Designing a minibinder for a CBS domain-containing protein

The binder covers a largely helical surface, with greasy and aromatic side chains among polar ones, on a CBS domain-containing protein from an Acidimicrobiia bacterium. All structures here are computed, so read every binding effect as a prediction rather than a measurement.

Target, possibly one domain of the protein: MTYEKGAKMKIRELVGGSAFLCGPDLTMTQAAEEMSEQKIGALAVTEKGELIGVITERDILRAVAQHATLQTTTVREWMTTDPDTIGADVNVEEAASWLLTAGYRHLPVMDNGELIGMASIKDVLWSVFDASKVADA

Starting binder, 82 residues: SEEKADIPGATPAERRRRIARLVKRLIEARKNGDHEEAARIIAILKNSPHALQYMLGLLMDREGVSEEVRRIVHEAMMIIFQ

Computed backbone of the complex, before any changes:
């Protein structure tokens, strides 16, 4: 039925190339600058090659609301530790359903224990929409 | 006046019908350029995981809905997750 390109597309195909990582000792200002420059809402936090957290635009907002000094407080202090993740071979349709049900806007993508990127609900929804559109050609 | 997608105690069928009616009204509001009504309905739908799942189903179901409906639904979801 609708399992062509979009339904068969895997999350790994949506997470190529973009800067999405930071270290835990980055300041919150530096994290905000990276998010703004790359036009992304979240960074995966890694230390010694291991995923240890996620930092988001909403964490930046929360820090501002709590009057934190963003130029000195760090990603480690504000990140979500032990984040949920999604496998690289999960298809896009299934990923969309999970993100919507769980309320996640972003999830780290893992392939055999290695972090390969960050999935966003907006990119996933665009992929689902675009795949159905192409099938009519 | 508090129209909601999810009502405590509703059966799954009752909930689905209510969500379907809200989405139909959203589609009509968008077709008619009634931006205030569209925004009001989007605000109702965004707080219901069931409504979001219903909308995802429309987005994926090419045989059940027109491209115009799919586009309207997609635009609403982008507003919700902006």
């Amino acid at each position: 039925m609708t399992y062509e390109k979009g339904a068969k597309m895997k999350i790994r195909e949506l997470v190529g190339g973009s800067a999405f990582l930071c270290g835990p000792d980055l300041t919150m200002t530096q994290a905000a600058e990276e998010m703004s420059e790359q036009k992304i809402g979240a960074l995966a936090v890694t230390e010694k090659g291991e995923l240890i957290g996620v930092i988001t635009e909403r964490d930046i907002l929360r820090a501002v609301a709590q009057h934190a000094t963003l130029q000195t407080t760090t990603v480690r202090e504000w990140m979500t530790t032990d984040p949920d993740t999604i496998g690289a071979d999960v298809n896009v349709e299934e990923a969309a359903s999970w993100l919507l049900t769980a309320g996640y806007r972003h999830l780290p993508v893992m392939d055999n224990g290695e972090l390969i990127g960050m999935a966003s609900i907006k990119d996933v929804l665009w992929s689902v929409f675009d795949a159905s559109k192409v099938a009519d050609a | 006046s508090e129209e909601k997608a999810d009502i405590p105690g509703a059966t799954p069928a009752e909930r689905r019908r209510r969500i379907a009616r809200l989405v139909k009204r959203l589609i009509e509001a968008r077709k008619n350029g009634d931006h205030e009504e569209a925004a009001r309905i989007i605000a109702i739908l965004k707080n219901s995981p069931h409504a979001l799942q219903y909308m995802l189903g429309l987005l994926m179901d090419r045989e059940g809905v027109s491209e115009e409906v799919r586009r309207i639904v997609h635009e609403a979801m982008m507003i919700i997750f902006q």

Every swap is in the binder. Each trial is made from, and compared with, the best design so far.

1. Q: Summarise the predicted binding consequence of leucine 59 to isoleucine with arginine 62 to leucine. A: Greatly reduced binding. In helix 3, Leu59 rests against target Val128 and Phe129, while loop residue Arg62 hydrogen-bonds to target Ser132 and forms a salt bridge with Asp136. Leucine can make neither polar link, but the variant has no reliable placement and either swap could be responsible.

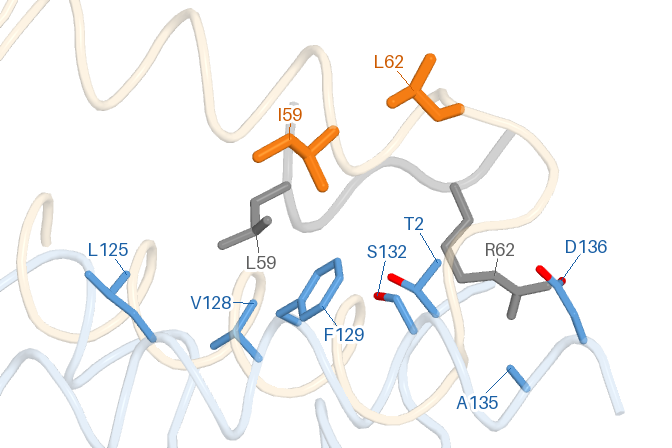
Leu59 to Ile and Arg62 to Leu, overlaid on the earlier pose near target Val128, Phe129, Ser132 and Asp136, with old side chains gray, new ones orange and target residues blue. In every panel, a dashed line is a polar contact in that particular model; only those that persist from model to model count as bonds in the text.

2. Q: What happens to predicted affinity with methionine 60 to glutamate and glutamate 63 to isoleucine? A: It falls sharply. Met60 touches target Glu93 and Val128; Glu60 keeps only Glu93, perhaps setting like charges against each other. Position 63 loses a faint touch on target Met1, and binder Arg70 lets go of target Phe129. The swaps' effects cannot be separated.

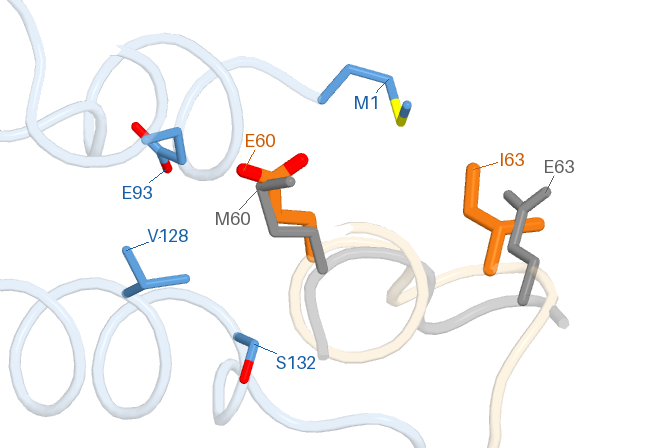
Met60 to Glu and Glu63 to Ile, with target Met1, Glu93 and Val128.

3. Q: How does leucine 56 to tyrosine change modelled affinity? A: It probably lowers it. Leu56, in helix 3, nestles against target Ala96, Ser97 and Leu100. With tyrosine the binder sits differently and the ring only grazes target Phe129, suggesting that it suits leucine's site poorly.

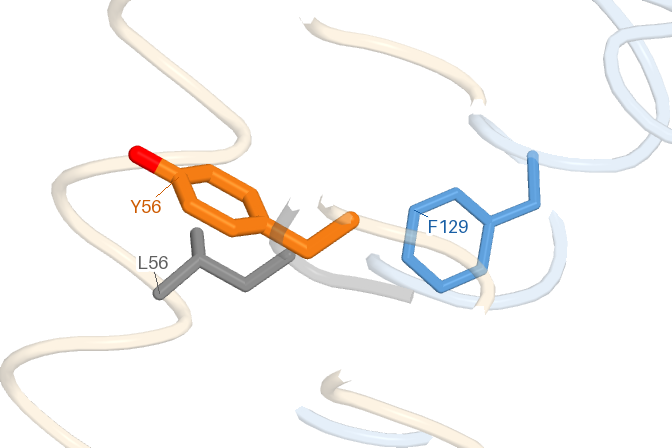
Leu56 to Tyr near target Phe129, with the old binder overlaid on the new pose.

4. Q: Is arginine 62 to histidine predicted to strengthen binding? A: No, it probably weakens it greatly, and the binder cannot be placed reliably. Shorter and mostly uncharged, histidine may be unable to replace arginine's links to target Ser132 and Asp136. Losing Arg62 could also account for trial 1.

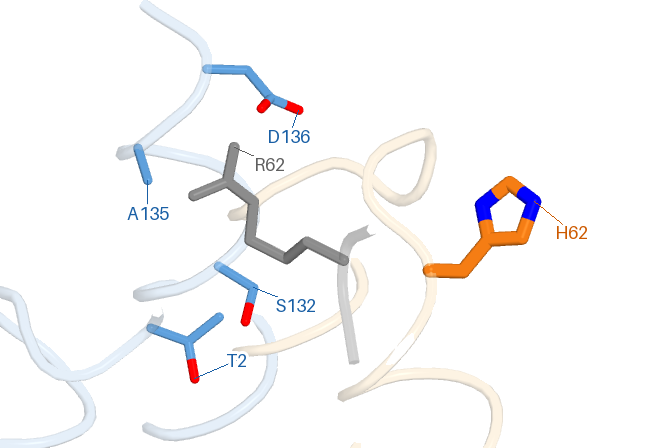
Arg62 to His, overlaid on the earlier pose near target Ser132 and Asp136.

5. Q: Assess whether leucine 52 to proline with glutamate 67 to asparagine damages predicted binding. A: It does; binding suffers. Position 52 still meets target Leu100, while position 67 loses a marginal contact with target Lys133. Binder Met78 and Phe81 also lose target Leu125 and Arg105, respectively. Proline may distort helix 3, though neither swap is tested alone.

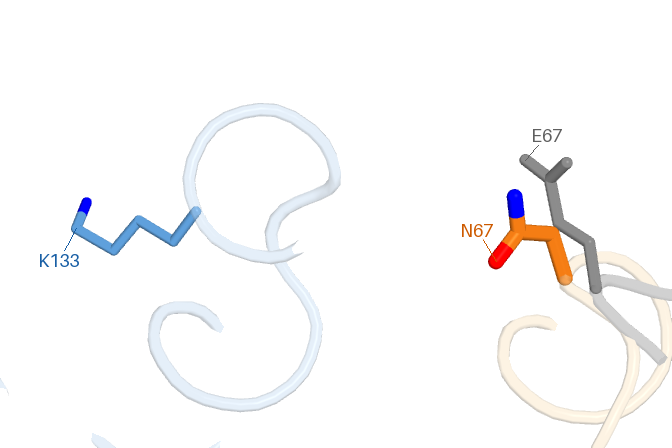
Glu67 to Asn, with target Lys133.

6. Q: Summarise the predicted effect of proline 49 to serine with glutamine 53 to asparagine. A: Enhanced binding, and both swaps carry forward. Ser49 brushes target Leu100 and Thr101, where proline makes no lasting contact. Asn53 keeps the hydrogen bonds to the side chains of target Ser97 and Thr101 but drops one to Ser97's backbone. Binder Arg71 and His74 gain target Phe129 and Leu125, respectively, while Arg70 leaves target Ser132. This trial cannot credit either swap alone.

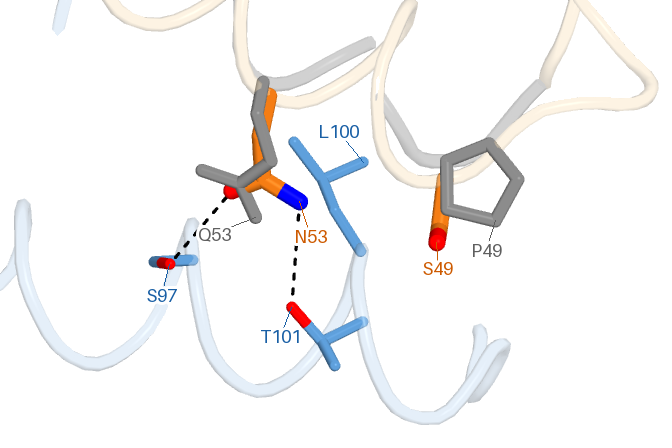
Pro49 to Ser and Gln53 to Asn, with target Ser97, Leu100 and Thr101.

7. Q: What happens to computed affinity when glutamine 82 to serine is introduced? A: It drops steeply. The terminal Gln82 now only skims target Arg105, whereas Ser82 makes a backbone hydrogen bond to it. However, the binder shifts, separating its Arg71, His74 and Phe81 from target Phe129, Leu125 and Arg105, respectively. Those losses apparently outweigh the new bond.

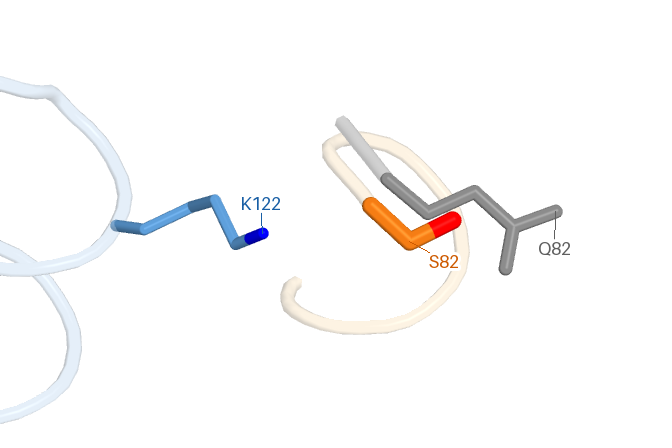
Gln82 to Ser, with target Lys122.

8. Q: How do methionine 78 to tryptophan and isoleucine 80 to glutamine change predicted affinity? A: They probably lower it greatly, and no dependable pose emerges. In helix 4, Met78 lies against target Lys122 and Trp126, and Ile80 makes a backbone hydrogen bond with target Arg105. Tryptophan may crowd the site, or polar glutamine may unsettle the helix end.

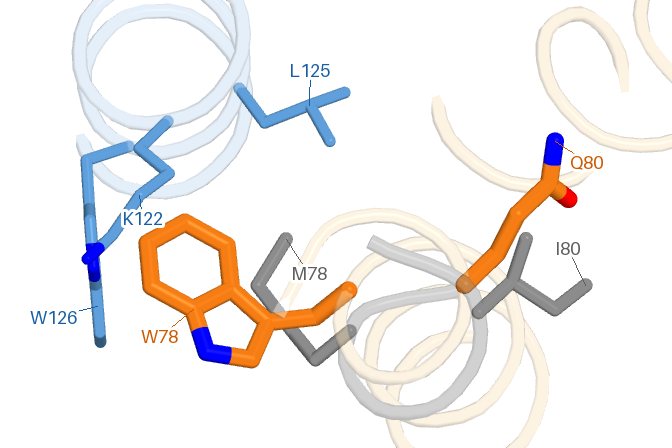
Met78 to Trp and Ile80 to Gln, with target Lys122, Leu125 and Trp126.

9. Q: Is histidine 74 to phenylalanine expected to strengthen binding? A: Yes, likely, and the swap is kept. Both rings sit in helix 4 against target Leu125, Trp126 and Phe129. With the partners unchanged, the gain plausibly comes from a nonpolar ring matching this greasy, aromatic patch better than polar histidine does.

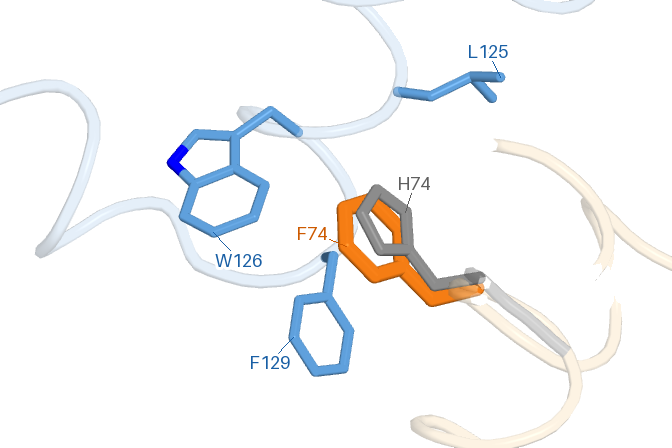
His74 to Phe, with target Leu125, Trp126 and Phe129.

10. Q: Assess whether phenylalanine 81 to arginine damages modelled binding. A: It does, severely, leaving the binder's position uncertain. Phe81, near the end of helix 4, fits among target Leu100, Arg105, Ile121 and Leu125. Arginine would presumably put a positive charge in a mostly hydrophobic site, next to another arginine.

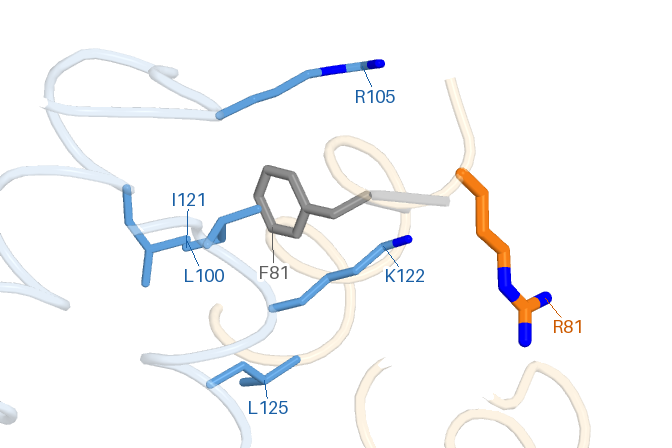
Phe81 to Arg, with target Leu100, Arg105, Ile121 and Leu125.

11. Q: Summarise the predicted consequence of serine 49 to proline with phenylalanine 81 to leucine. A: Reduced binding. Pro49 gives up serine's contact with target Thr101. Leu81 retains target Leu100, Ile121 and the backbone bond to Arg105, but no longer lies against Arg105 or Leu125. Binder Met77 and Ile80 lose contacts too. Leucine may underfill the site, although proline could share the cost.

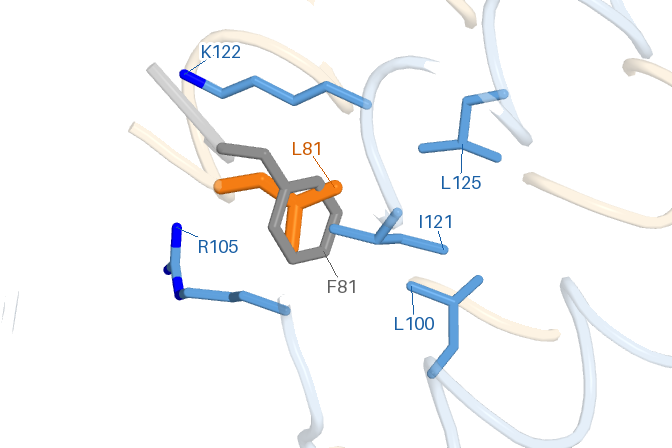
Phe81 to Leu, with target Leu100, Arg105, Ile121 and Leu125.

12. Q: What happens to predicted affinity with serine 49 to alanine? A: It holds about steady, so Ser49 stays. Both small side chains touch target Thr101, suggesting that serine's hydroxyl is dispensable.

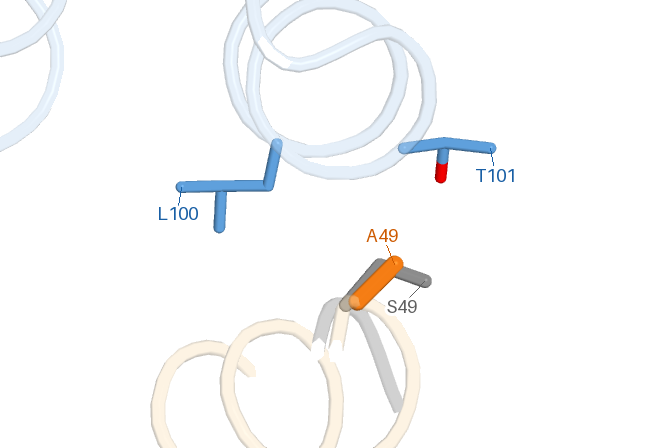
Ser49 to Ala, with target Leu100 and Thr101.

13. Q: How does glutamate 63 to aspartate change computed affinity? A: It probably leaves it about the same, and Glu63 remains. Neither acidic side chain in this loop holds a lasting contact with the target, so shortening it seems to matter little.

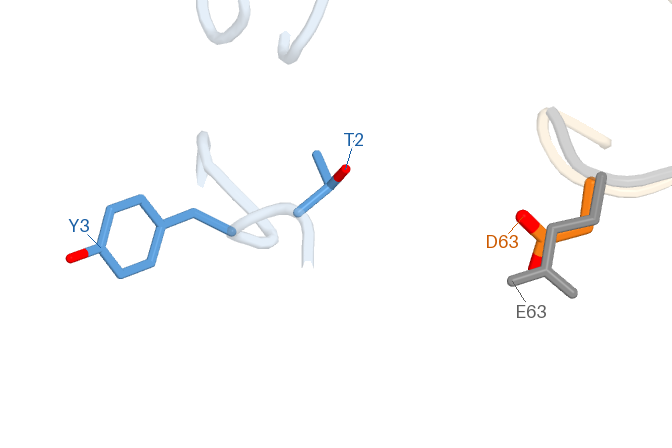
Glu63 to Asp, with target Thr2 and Tyr3.

14. Q: Is leucine 56 to tyrosine with arginine 71 to lysine predicted to strengthen binding? A: No, it probably weakens it greatly. Tyr56 keeps target Ala96, Leu100 and Val128, loses Ser97, and adds Leu125 and a hydrogen bond to Glu93's backbone. Lys71 still meets target Phe129, but binder Arg70 loses its bond to that residue's backbone. These contacts do not readily explain so large a drop. Trial 3 casts suspicion on tyrosine without clearing lysine.

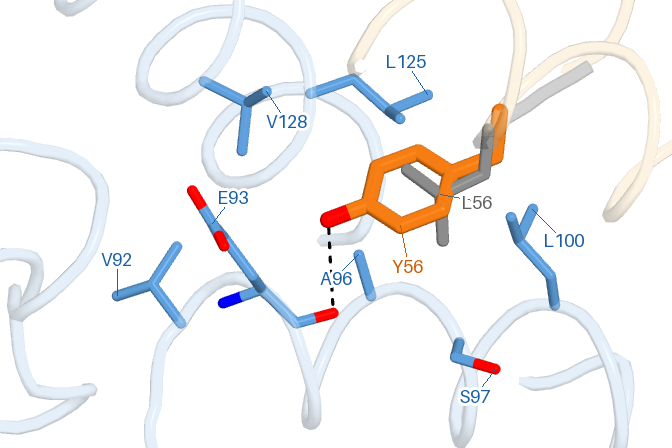
Leu56 to Tyr, with target Glu93, Ala96, Ser97, Leu100, Leu125 and Val128.

15. Q: Assess whether asparagine 53 to glutamine damages predicted binding. A: It doesn't; binding is about stable, and Asn53 stays. Both amides hydrogen-bond to target Ser97 and Thr101, and glutamine's extra contacts with Ser97 bring no clear benefit. This hints that the gain in trial 6 owes more to replacing Pro49.

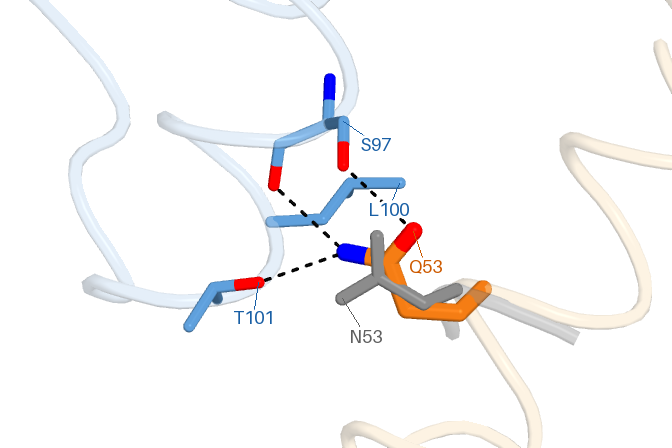
Asn53 to Gln, with target Ser97, Leu100 and Thr101.

16. Q: Summarise the predicted effect of glutamate 63 to isoleucine with phenylalanine 74 to methionine. A: Reduced binding. Position 63 remains free of the target. Met74 reaches the same target Leu125, Trp126 and Phe129, but binder Leu59 loses target Val128 and binder Arg71 loses target Phe129. A flexible chain may fill the patch less well than a flat ring, though Ile63, also present in trial 2, could contribute.

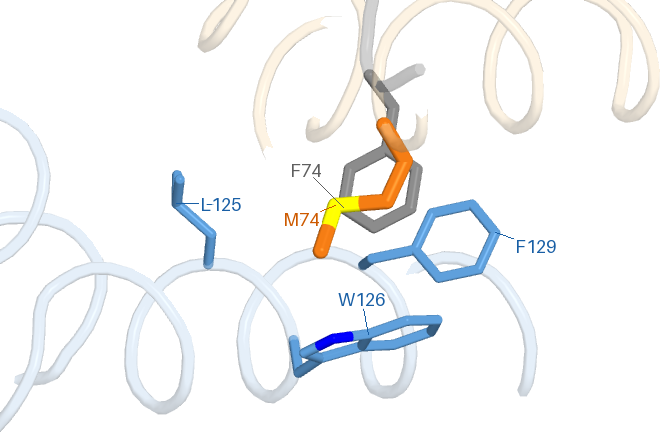
Phe74 to Met, with target Leu125, Trp126 and Phe129.

The overall best design comes from trial 9 and carries Ser49, Asn53 and Phe74. It is predicted to bind far better than the start, with a confidently modelled interface.

Final binder: SEEKADIPGATPAERRRRIARLVKRLIEARKNGDHEEAARIIAILKNSSHALNYMLGLLMDREGVSEEVRRIVFEAMMIIFQ

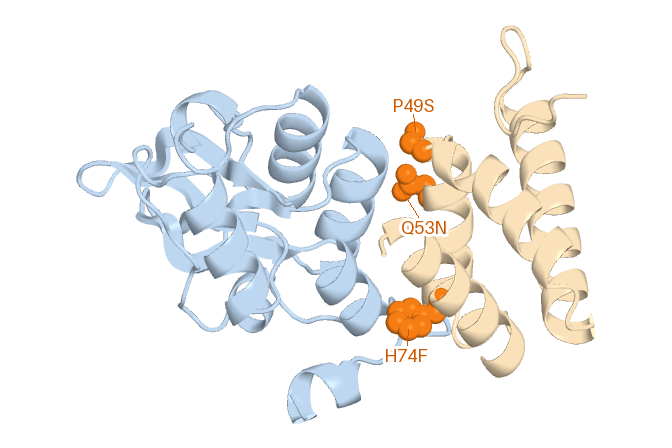
The final complex, with the target pale blue, the binder pale orange and side chains that differ from the start as orange spheres.

For this target, the predictions favor a hydrophobic face with polar edges. Binder Phe74 suits target Leu125, Trp126 and Phe129, while binder Phe81 fills the site among target Leu100, Arg105, Ile121 and Leu125. Binder Leu52, Leu56, Leu59, Met60, Met77 and Met78 complete that face, though most are never changed alone.

At the edges, the predictions favor serine or alanine at binder position 49, either amide at 53 for target Ser97 and Thr101, and retaining binder Gln82 and Arg62. In the final model, binder Arg62 and Arg70 both hydrogen-bond to the backbone of target Phe129, so the starting salt bridge may not be what makes Arg62 valuable. Binder position 63 accepts either acidic residue.

The predictions argue against tyrosine at binder position 56, histidine at 62, arginine at 81 and serine at 82. Evidence against proline at 49 or 52, glutamate at 60 and tryptophan at 78 is less certain, because it rests on paired swaps.